# Nanobody swaps against Listeria p60

The target is the probable endopeptidase p60 from Listeria.

Target sequence: MTTYKAKTFSNLNKEAKKYLGAKYKYGARGPKSFDCSGYTGYVYEKSVNKKLPRSAKQQYKSAKKVKKANLKKGDLVFFNYGSGIAHVGIYVGSGEMINAENSGVKYSKISSGYWKKYIAGYGRVAELK

Starting nanobody, numbered sequentially along the chain: QVQLVETGGGLVQPGGSLRLSCTASGFTVRLRVMTWYRQAPGKQRELVAVIPAKTNNTNYTDSVRGRFTISRDNTKNMVYLQMNSLKPEDTAVYYCNVFRYSSWGQGTQVTVSS

Backbone model:
């Protein structure tokens, strides 16, 4: 029996916050540790029953592209350091994302700081209330 | 086997400068995204600077922009962090790392105190 979960940012965010501080591990898909796209995939599947592709590149390719002006909480933020899509996080509002990076699952600014320069685009993978 | 060894930390007065070094082995620094992180007592480790593979298209966290410079020396397979105009809030253990590597070295302590 599958428990219905409303497709809301609130439910997504509750799930995302459960793993704050979880260790980064390349190739990991949760719940003990994550890489960037393993984290986004796990959170979306557990919170709103949306399966995402495994890699950040595939998640970007499959997502509905969103302009910055239309960015909404829950949208994915994608990064490119010069050799293709290499990182992804979940936008949580106020110029921040929650993401799994080398120091663990944490909030990171995307409106300023070092992440901003490498933003490659934004993607929507589910319509959230 | 990937190894990263941080050196160059020390005690310095506010306004002073230090240059940190990261000696890398087991991979080619030019071909990887290299980073510096820092961790102050009781705080989470934070990303400070990044230098992308093959380019000098560097970036920094806002609190250090204009004061810190990340660079690399491909002939020595090393990464540097030049820290100028140091402030007490820069006191931390500093770590270098390589993108997607999940282990951490010992780091090097930087203490800025009057």
């Amino acid at each position: 029996m599958t428990t219905y979960k409303a497709k809301t940012f609130s439910n997504l965010n509750k799930e995302a916050k459960k793993y704050l501080g979880a260790k980064y591990k390349y190739g990991a898909r949760g719940p003990k540790s994550f890489d960037c796209s393993g984290y986004t995939g796990y959170v979306y599947e557990k919170s709103v029953n949306k399966k995402l592709p495994r890699s950040a590149k595939q998640q970007y390719k499959s997502a509905k592209k969103v302009k910055k002006a239309n960015l909404k909480k829950g949208d994915l933020v994608f990064f490119n350091y010069g050799s293709g899509i290499a990182h992804v996080g979940i936008y949580v509002g106020s110029g921040e994302m929650i993401n799994a990076e080398n120091s663990g699952v944490k909030y990171s600014k995307i409106s300023s700081g070092y992440w901003k320069k490498y933003i490659a685009g934004y993607g929507r993978v589910a319509e959230l209330k | 086997q990937v190894q990263l060894v941080e050196t160059g930390g020390g005690l310095v007065q506010p306004g002073g400068s230090l240059r940190l070094s990261c000696t890398a082995s087991g991979f080619t620094v030019r071909l990887r995204v290299m980073t510096w992180y820092r961790q102050a007592p009781g705080k989470q480790r934070e990303l400070v600077a990044v230098i992308p593979a093959k380019t000098n298209n560097t970036n920094y966290t806002d609190s250090v922009r204009g004061r810190f410079t990340i660079s690399r020396d491909n002939t020595k397979n090393m990464v540097y962090l030049q820290m100028n105009s140091l402030k007490p809030e820069d006191t931390a253990v500093y770590y270098c790392n390589v993108f997607r590597y999940s282990s951490w070295g010992q780091g090097t302590q930087v203490t800025v105190s009057s």

Every structure and every effect on binding described here comes from computation, not from an experiment.

## Step 1: N59I

Does N59I weaken the predicted interaction between binder and target? Yes, it does.

The binder's Asn59, in CDR2, hydrogen-bonds to the backbone of the target's Gly113 and Tyr114 and rests against Tyr114, Lys117 and Tyr118. Its own backbone also bonds to Tyr118. Isoleucine is similar in size but has no polar group to offer the target's backbone, which may be why the variant has no reliable placement. The starting design remains the current lead.

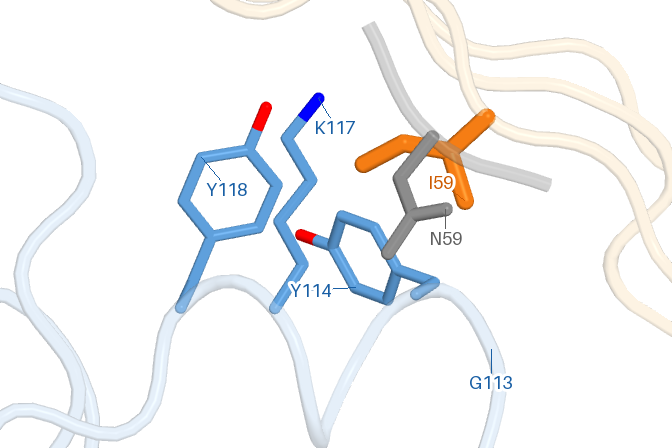
N59I beside the target's Gly113, Tyr114, Lys117 and Tyr118, with the old side chain gray, the new one orange and target residues blue. Here and below, any dashes link polar atoms that lie close in one sampled model; some don't hold up in repeat predictions, and the text doesn't count them.

## Step 2: R100Y

Is this binder improved by R100Y? It appears not; predicted binding worsens.

The binder's Arg100, in CDR3, lies against the target's Tyr26, while its backbone hydrogen-bonds to the target's Asn102. Arginine can lay its flat, positively charged tip on an aromatic ring. Tyrosine could stack too, but it is stiffer and uncharged. The modelled complex becomes uncertain, and the swap is dropped.

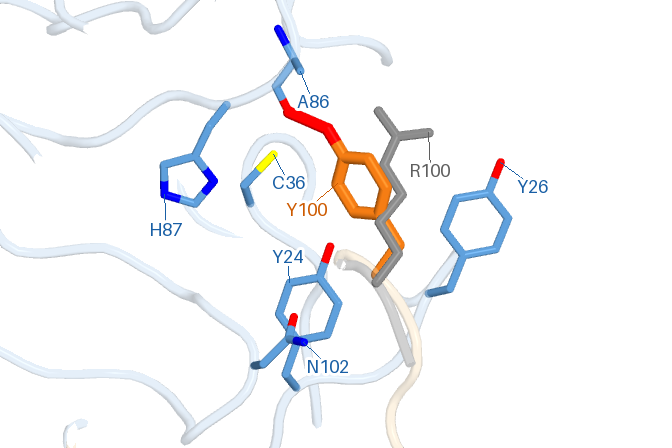
R100Y with the target's Tyr24, Tyr26, Ala86, His87 and Asn102.

## Step 3: R100G

What would you expect if R100G were applied to the binder? Expect weaker binding, likely.

Glycine removes the side chain that touches the target's Tyr26. It could in principle keep the backbone bond to the target's Asn102, yet no trustworthy binding mode emerges. This suggests that the arginine side chain itself contributes, so it stays.

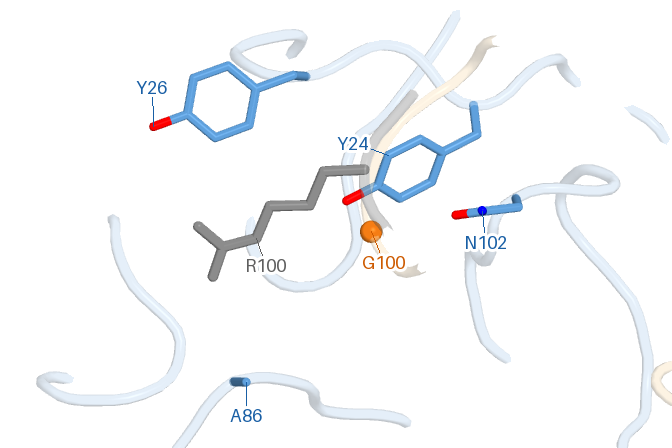
R100G with the target's Tyr24, Tyr26, Ala86 and Asn102.

## Step 4: N59H

Does N59H help or harm binding? It harms it, according to the prediction.

Histidine can donate and accept hydrogen bonds, like the asparagine it replaces, but does so from a larger ring with different geometry. The variant cannot be placed with confidence. Polarity alone is apparently not enough beside the target's Gly113 and Tyr114, and the binder keeps Asn59.

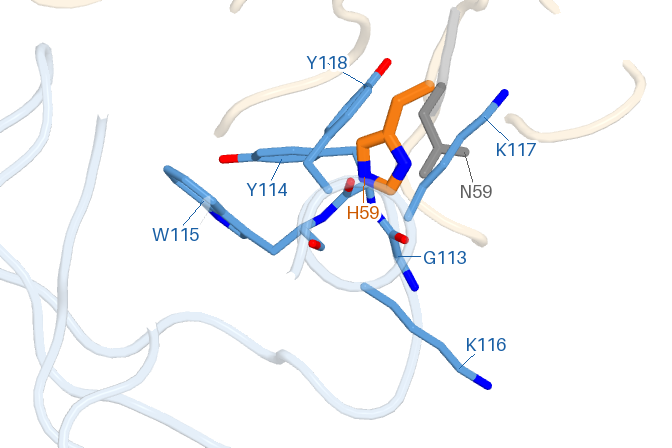
N59H overlaid on the earlier design's pose, with the target's Gly113, Tyr114, Lys117 and Tyr118.

## Step 5: R100F

How is predicted binding affected by R100F? Negatively.

Phenylalanine offers the target's Tyr26 a purely nonpolar ring in place of arginine's charged tip. As with tyrosine, the way the chains meet is left in doubt. An aromatic neighbor on the target does not necessarily call for an aromatic partner, and the current lead is unchanged.

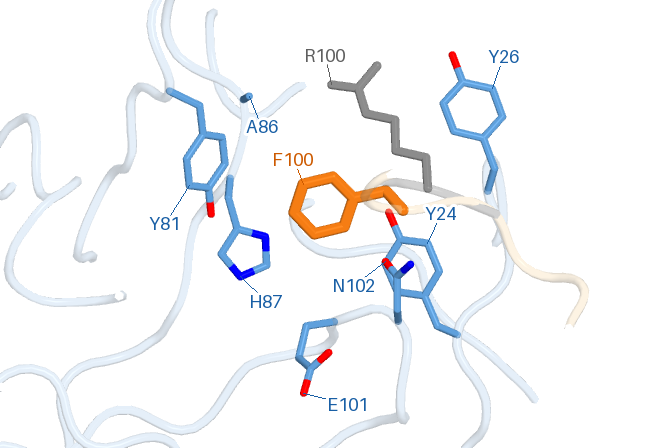
R100F with the target's Tyr24, Tyr26, Tyr81, Ala86 and Asn102.

## Step 6: S102F

Does S102F weaken the modelled interaction? Yes, it weakens it.

The binder's Ser102, in CDR3, sits against Tyr24 in a loop of the target. Phenylalanine adds much more bulk and gives up the hydroxyl. Either change could matter, but without a dependable model of the complex they cannot be told apart. Serine is retained.

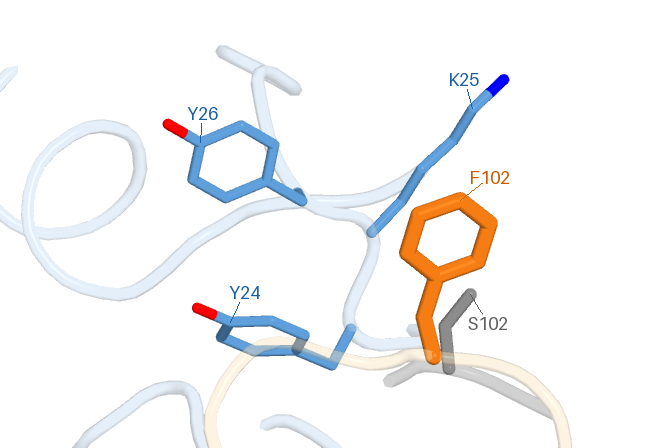
S102F with the target's Tyr24, Lys25 and Tyr26.

## Step 7: N59Y

Is this binder improved by N59Y? It appears not; computed binding gets worse.

Tyrosine might seem a natural partner for the target's Tyr114 and Tyr118, but its hydroxyl lies much farther from the main chain than asparagine's amide does. No convincing pose is found. Taken with isoleucine and histidine, this suggests that the site needs a compact amide able to reach the target's backbone. Asn59 stays.

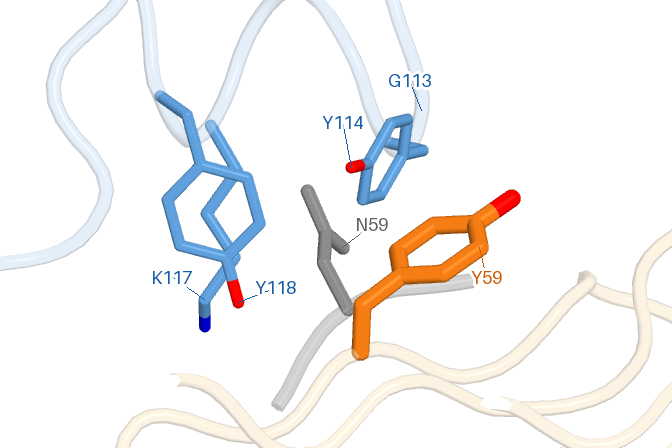
N59Y with the target's Gly113, Tyr114, Lys117 and Tyr118.

## Step 8: S102P

What would you expect from S102P? Expect weaker binding, most likely.

Proline is far smaller than phenylalanine, but it restricts the backbone and removes its NH group. The binder, which touches the target's Tyr24 through Ser102, again loses its well-defined placement. Both replacements lack serine's hydroxyl, so a small polar residue may be what suits this spot. The swap is set aside.

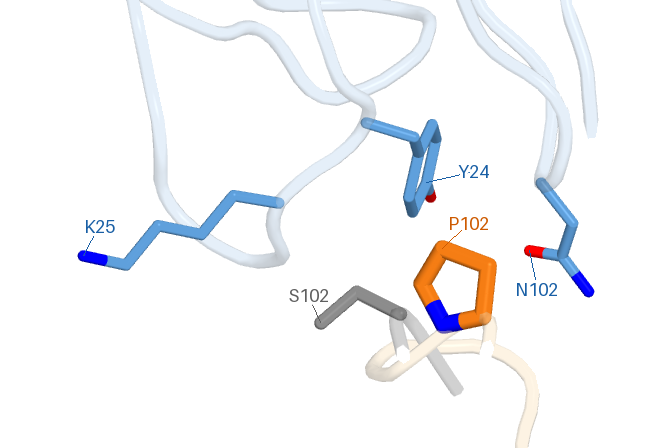
S102P with the target's Tyr24, Lys25 and Asn102.

## Step 9: R100M

Does R100M help or harm the binder? It is predicted to harm binding.

Methionine keeps much of arginine's length and flexibility and could plausibly lie along the target's Tyr26. It lacks the charge and the hydrogen-bond donors, however, and the resulting complex is uncertain. A long nonpolar chain seems insufficient, so Arg100 remains.

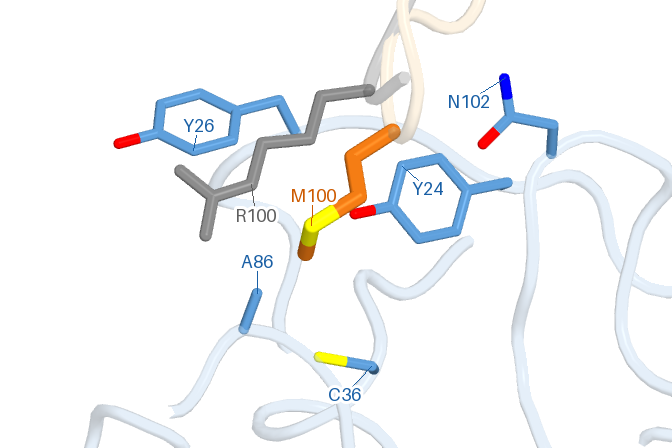
R100M with the target's Tyr24, Tyr26, Ala86 and Asn102.

## Step 10: V98M

How does V98M affect computed binding? It lowers it.

The binder's Val98, in CDR3, engages the target only through a backbone hydrogen bond to Asn102. Methionine has the same backbone atoms, so the contacts do not explain why the pose becomes unreliable. Valine's branched side chain may help hold the loop in shape. The current lead keeps it.

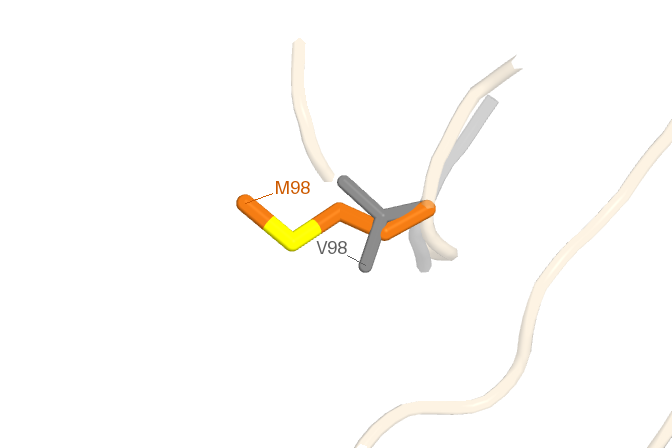
V98M, with no target residue close enough to be drawn.

## Step 11: R100S

Does R100S weaken the predicted interaction? Yes, the interaction is weaker.

Serine can hydrogen-bond but has little reach toward the target's Tyr26, and this variant also lacks a credible pose. Aromatic, flexible nonpolar, small polar and absent side chains have all fared worse than the binder's Arg100. The simplest inference is that its length and charged tip matter together. The starting design is still the current lead.

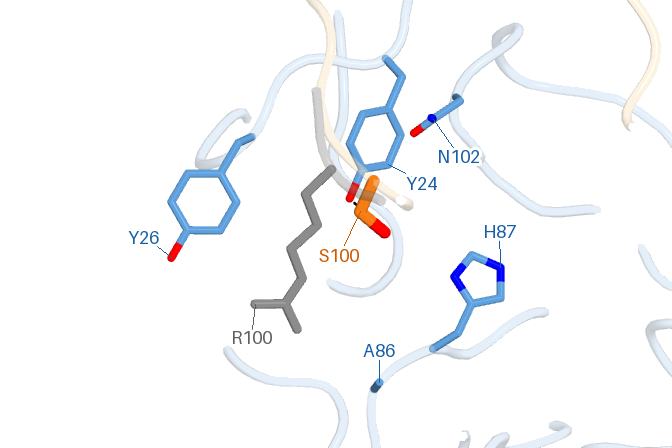
R100S with the target's Tyr24, Tyr26, Ala86, His87 and Asn102.

## Step 12: N97S

Is this binder improved by N97S? It appears so; predicted binding is far stronger.

The binder's Asn97, at the base of CDR3, only grazes the target's Asn102. Ser97 makes a hydrogen bond to it. That target residue is already held by the backbone of the binder's Val98, Arg100 and Tyr101, and the shorter side chain probably fits this close network better.

The gain comes despite the loss of a backbone-to-backbone bond between the binder's Tyr60 and the target's Tyr114. The N97S design becomes the current lead.

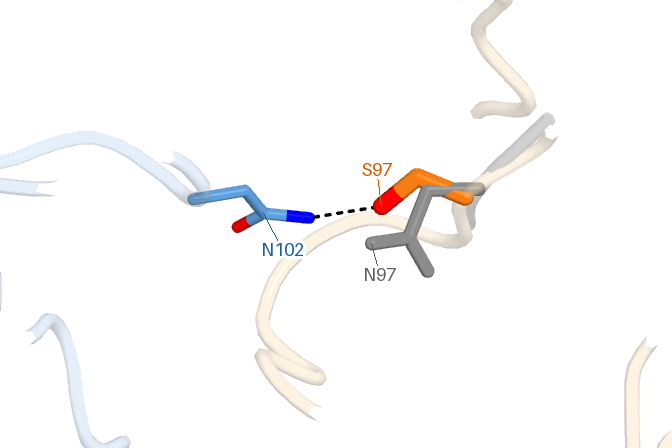
N97S with the target's Asn102.

## Step 13: P52W

What would you expect if P52W were added to the current lead? Expect much weaker binding, in all likelihood.

The binder's Pro52, in CDR2, nestles against the target's Tyr81 and Tyr118. Proline's compact ring packs well on aromatic faces and also stiffens a loop. Tryptophan is much larger and frees the backbone, so crowding or a change in loop shape could explain why no clear binding mode survives. Pro52 is kept alongside Ser97.

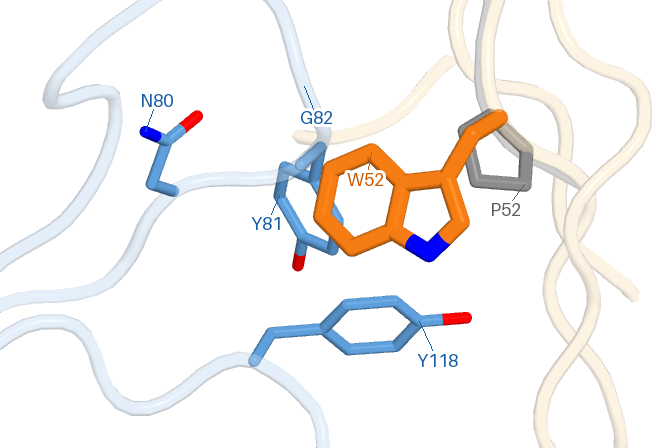
P52W overlaid on the earlier design's pose, with the target's Asn80, Tyr81, Gly82 and Tyr118.

## Step 14: V50G

Does V50G help or harm? It helps predicted binding, and by a large margin.

The binder's Val50, in CDR2, packs against Tyr114 and Tyr118 in a helix of the target, whereas Gly50 hardly reaches them. Elsewhere, the side chain of the binder's Arg100 gains a hydrogen bond to the backbone of the target's Ala86.

Removing a hydrophobic contact is usually costly. Here the valine may act as a spacer, and taking it away may let the surfaces settle together more favorably. The current lead now carries N97S and V50G.

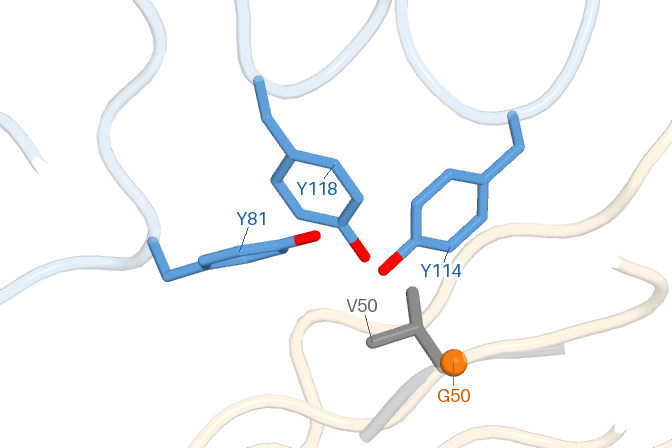
V50G with the target's Tyr81, Tyr114 and Tyr118.

## Step 15: Y101G

How is predicted binding affected by Y101G? Very negatively.

The binder's Tyr101, in CDR3, contacts the target's Asn102 through a backbone hydrogen bond. Glycine could make the same bond, yet the complex can no longer be modelled reliably. The contacts alone do not account for this, although glycine may loosen a stretch of backbone that needs precise positioning. Tyr101 stays.

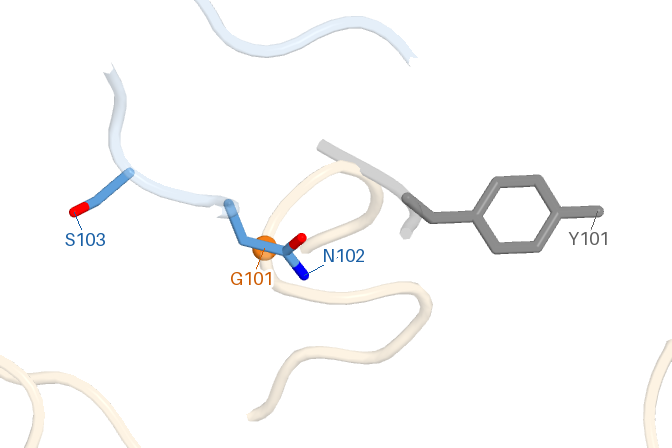
Y101G overlaid on the earlier design's pose, with the target's Asn102 and Ser103.

## Step 16: G50Y

Does G50Y weaken the modelled interaction? Yes, and severely.

The binder's Gly50 leaves room for the target's Tyr114 and Tyr118 while scarcely touching them. Tyrosine puts a large ring at that position, and the binder's placement becomes doubtful. Crowding is a plausible cause, in line with the gain from removing valine. The current lead keeps glycine.

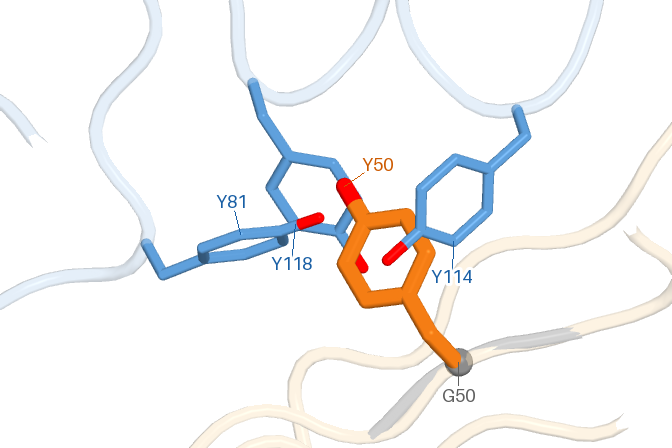
G50Y overlaid on the earlier design's pose, with the target's Tyr81, Tyr114 and Tyr118.

## Step 17: G50S

Is this binder improved by G50S? It appears not; predicted binding is far worse.

Locally the swap looks attractive. Where glycine makes little contact, the binder's Ser50 hydrogen-bonds to the target's Tyr114 and Tyr118 and packs against Tyr114. But the binder's Asn59 loses its bond to the backbone of the target's Gly113, along with its own backbone bond to Tyr118. The binder's Arg100 also loses its backbone bond to the target's Asn102.

Even a small side chain here seems to shift the binder enough to cost more than it brings. Gly50 is retained.

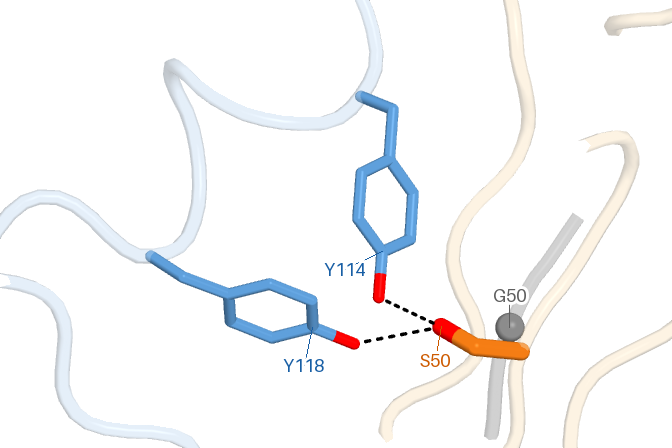
G50S with the target's Tyr114 and Tyr118.

## Step 18: G50I

What would you expect from G50I? Expect much weaker binding, probably.

The binder's Ile50 packs against the target's Tyr81, Tyr114 and Tyr118, making far more local contact than glycine. Meanwhile the binder's Arg100 loses both its bond to the backbone of the target's Ala86 and its own backbone bond to Asn102. As with serine, added contact at position 50 comes with lost bonds in CDR3, which supports the idea that a side chain here disturbs the overall fit. The swap is not kept.

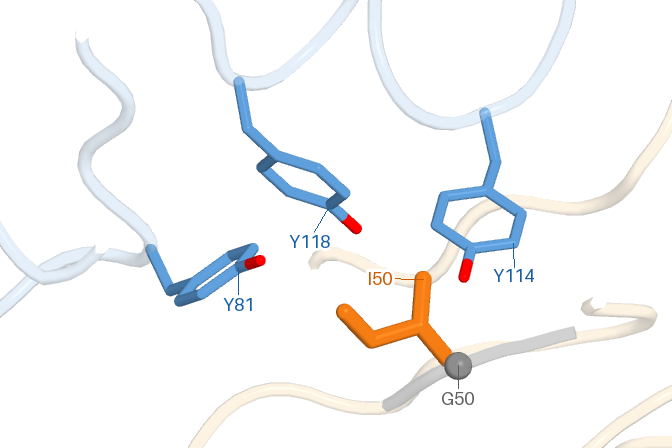
G50I with the target's Tyr81, Tyr114 and Tyr118.

## The final design

The best design overall carries N97S and V50G. Its predicted binding is far better than the starting nanobody's, and its interface is modelled with confidence.

Final sequence: QVQLVETGGGLVQPGGSLRLSCTASGFTVRLRVMTWYRQAPGKQRELVAGIPAKTNNTNYTDSVRGRFTISRDNTKNMVYLQMNSLKPEDTAVYYCSVFRYSSWGQGTQVTVSS

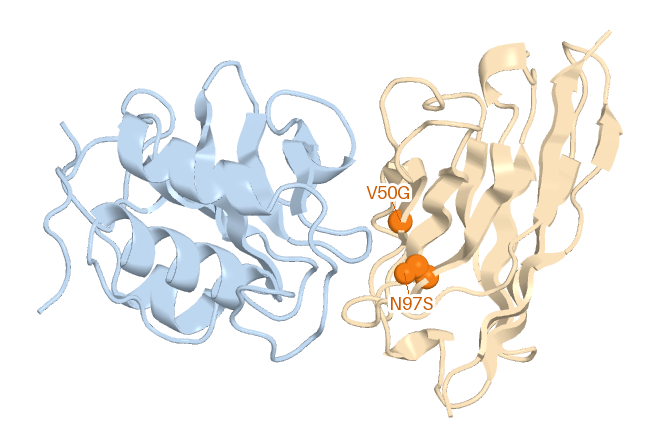
The whole final complex, with the target pale blue, the binder pale orange and the side chains that differ from the start as orange spheres.

## What this target wants from a binder

The predictions favor a close hydrogen-bond network around the target's Asn102. On the binder, that means a small hydroxyl side chain at 97 and the backbone of Val98, Arg100 and Tyr101. Position 100 favors arginine, which lies against the target's Tyr26 and reaches the backbone of Ala86. Binder position 102 favors serine, which in the final model touches the target's Tyr24 and bonds to its backbone.

At the target's helix from Tyr114 to Tyr118, the predictions favor asparagine's compact amide at binder position 59, proline's small ring at 52 and no side chain at 50.

Other contacts support the final model but were not probed by swaps. The binder's Val33 and Phe99 pack on the target's Tyr81, while its Asn57 and Thr58 bond to Lys117. From the framework, Tyr37 and Trp104 meet the target's loop around Asn102, Arg45 bonds through its backbone to Lys106, and Leu47 lies against Tyr114 and Trp115. The binder's Asp62 and Arg65 bond to the backbone of the target's Gly113, and its Tyr60 once again bonds to Tyr114.

The predictions disfavor adding aromatic bulk just because the target is rich in tyrosine. They also argue against replacing the binder's Val98 or Tyr101 merely because only their backbones touch the target. Above all, they disfavor filling position 50, where new local contacts can cost hydrogen bonds elsewhere in the interface.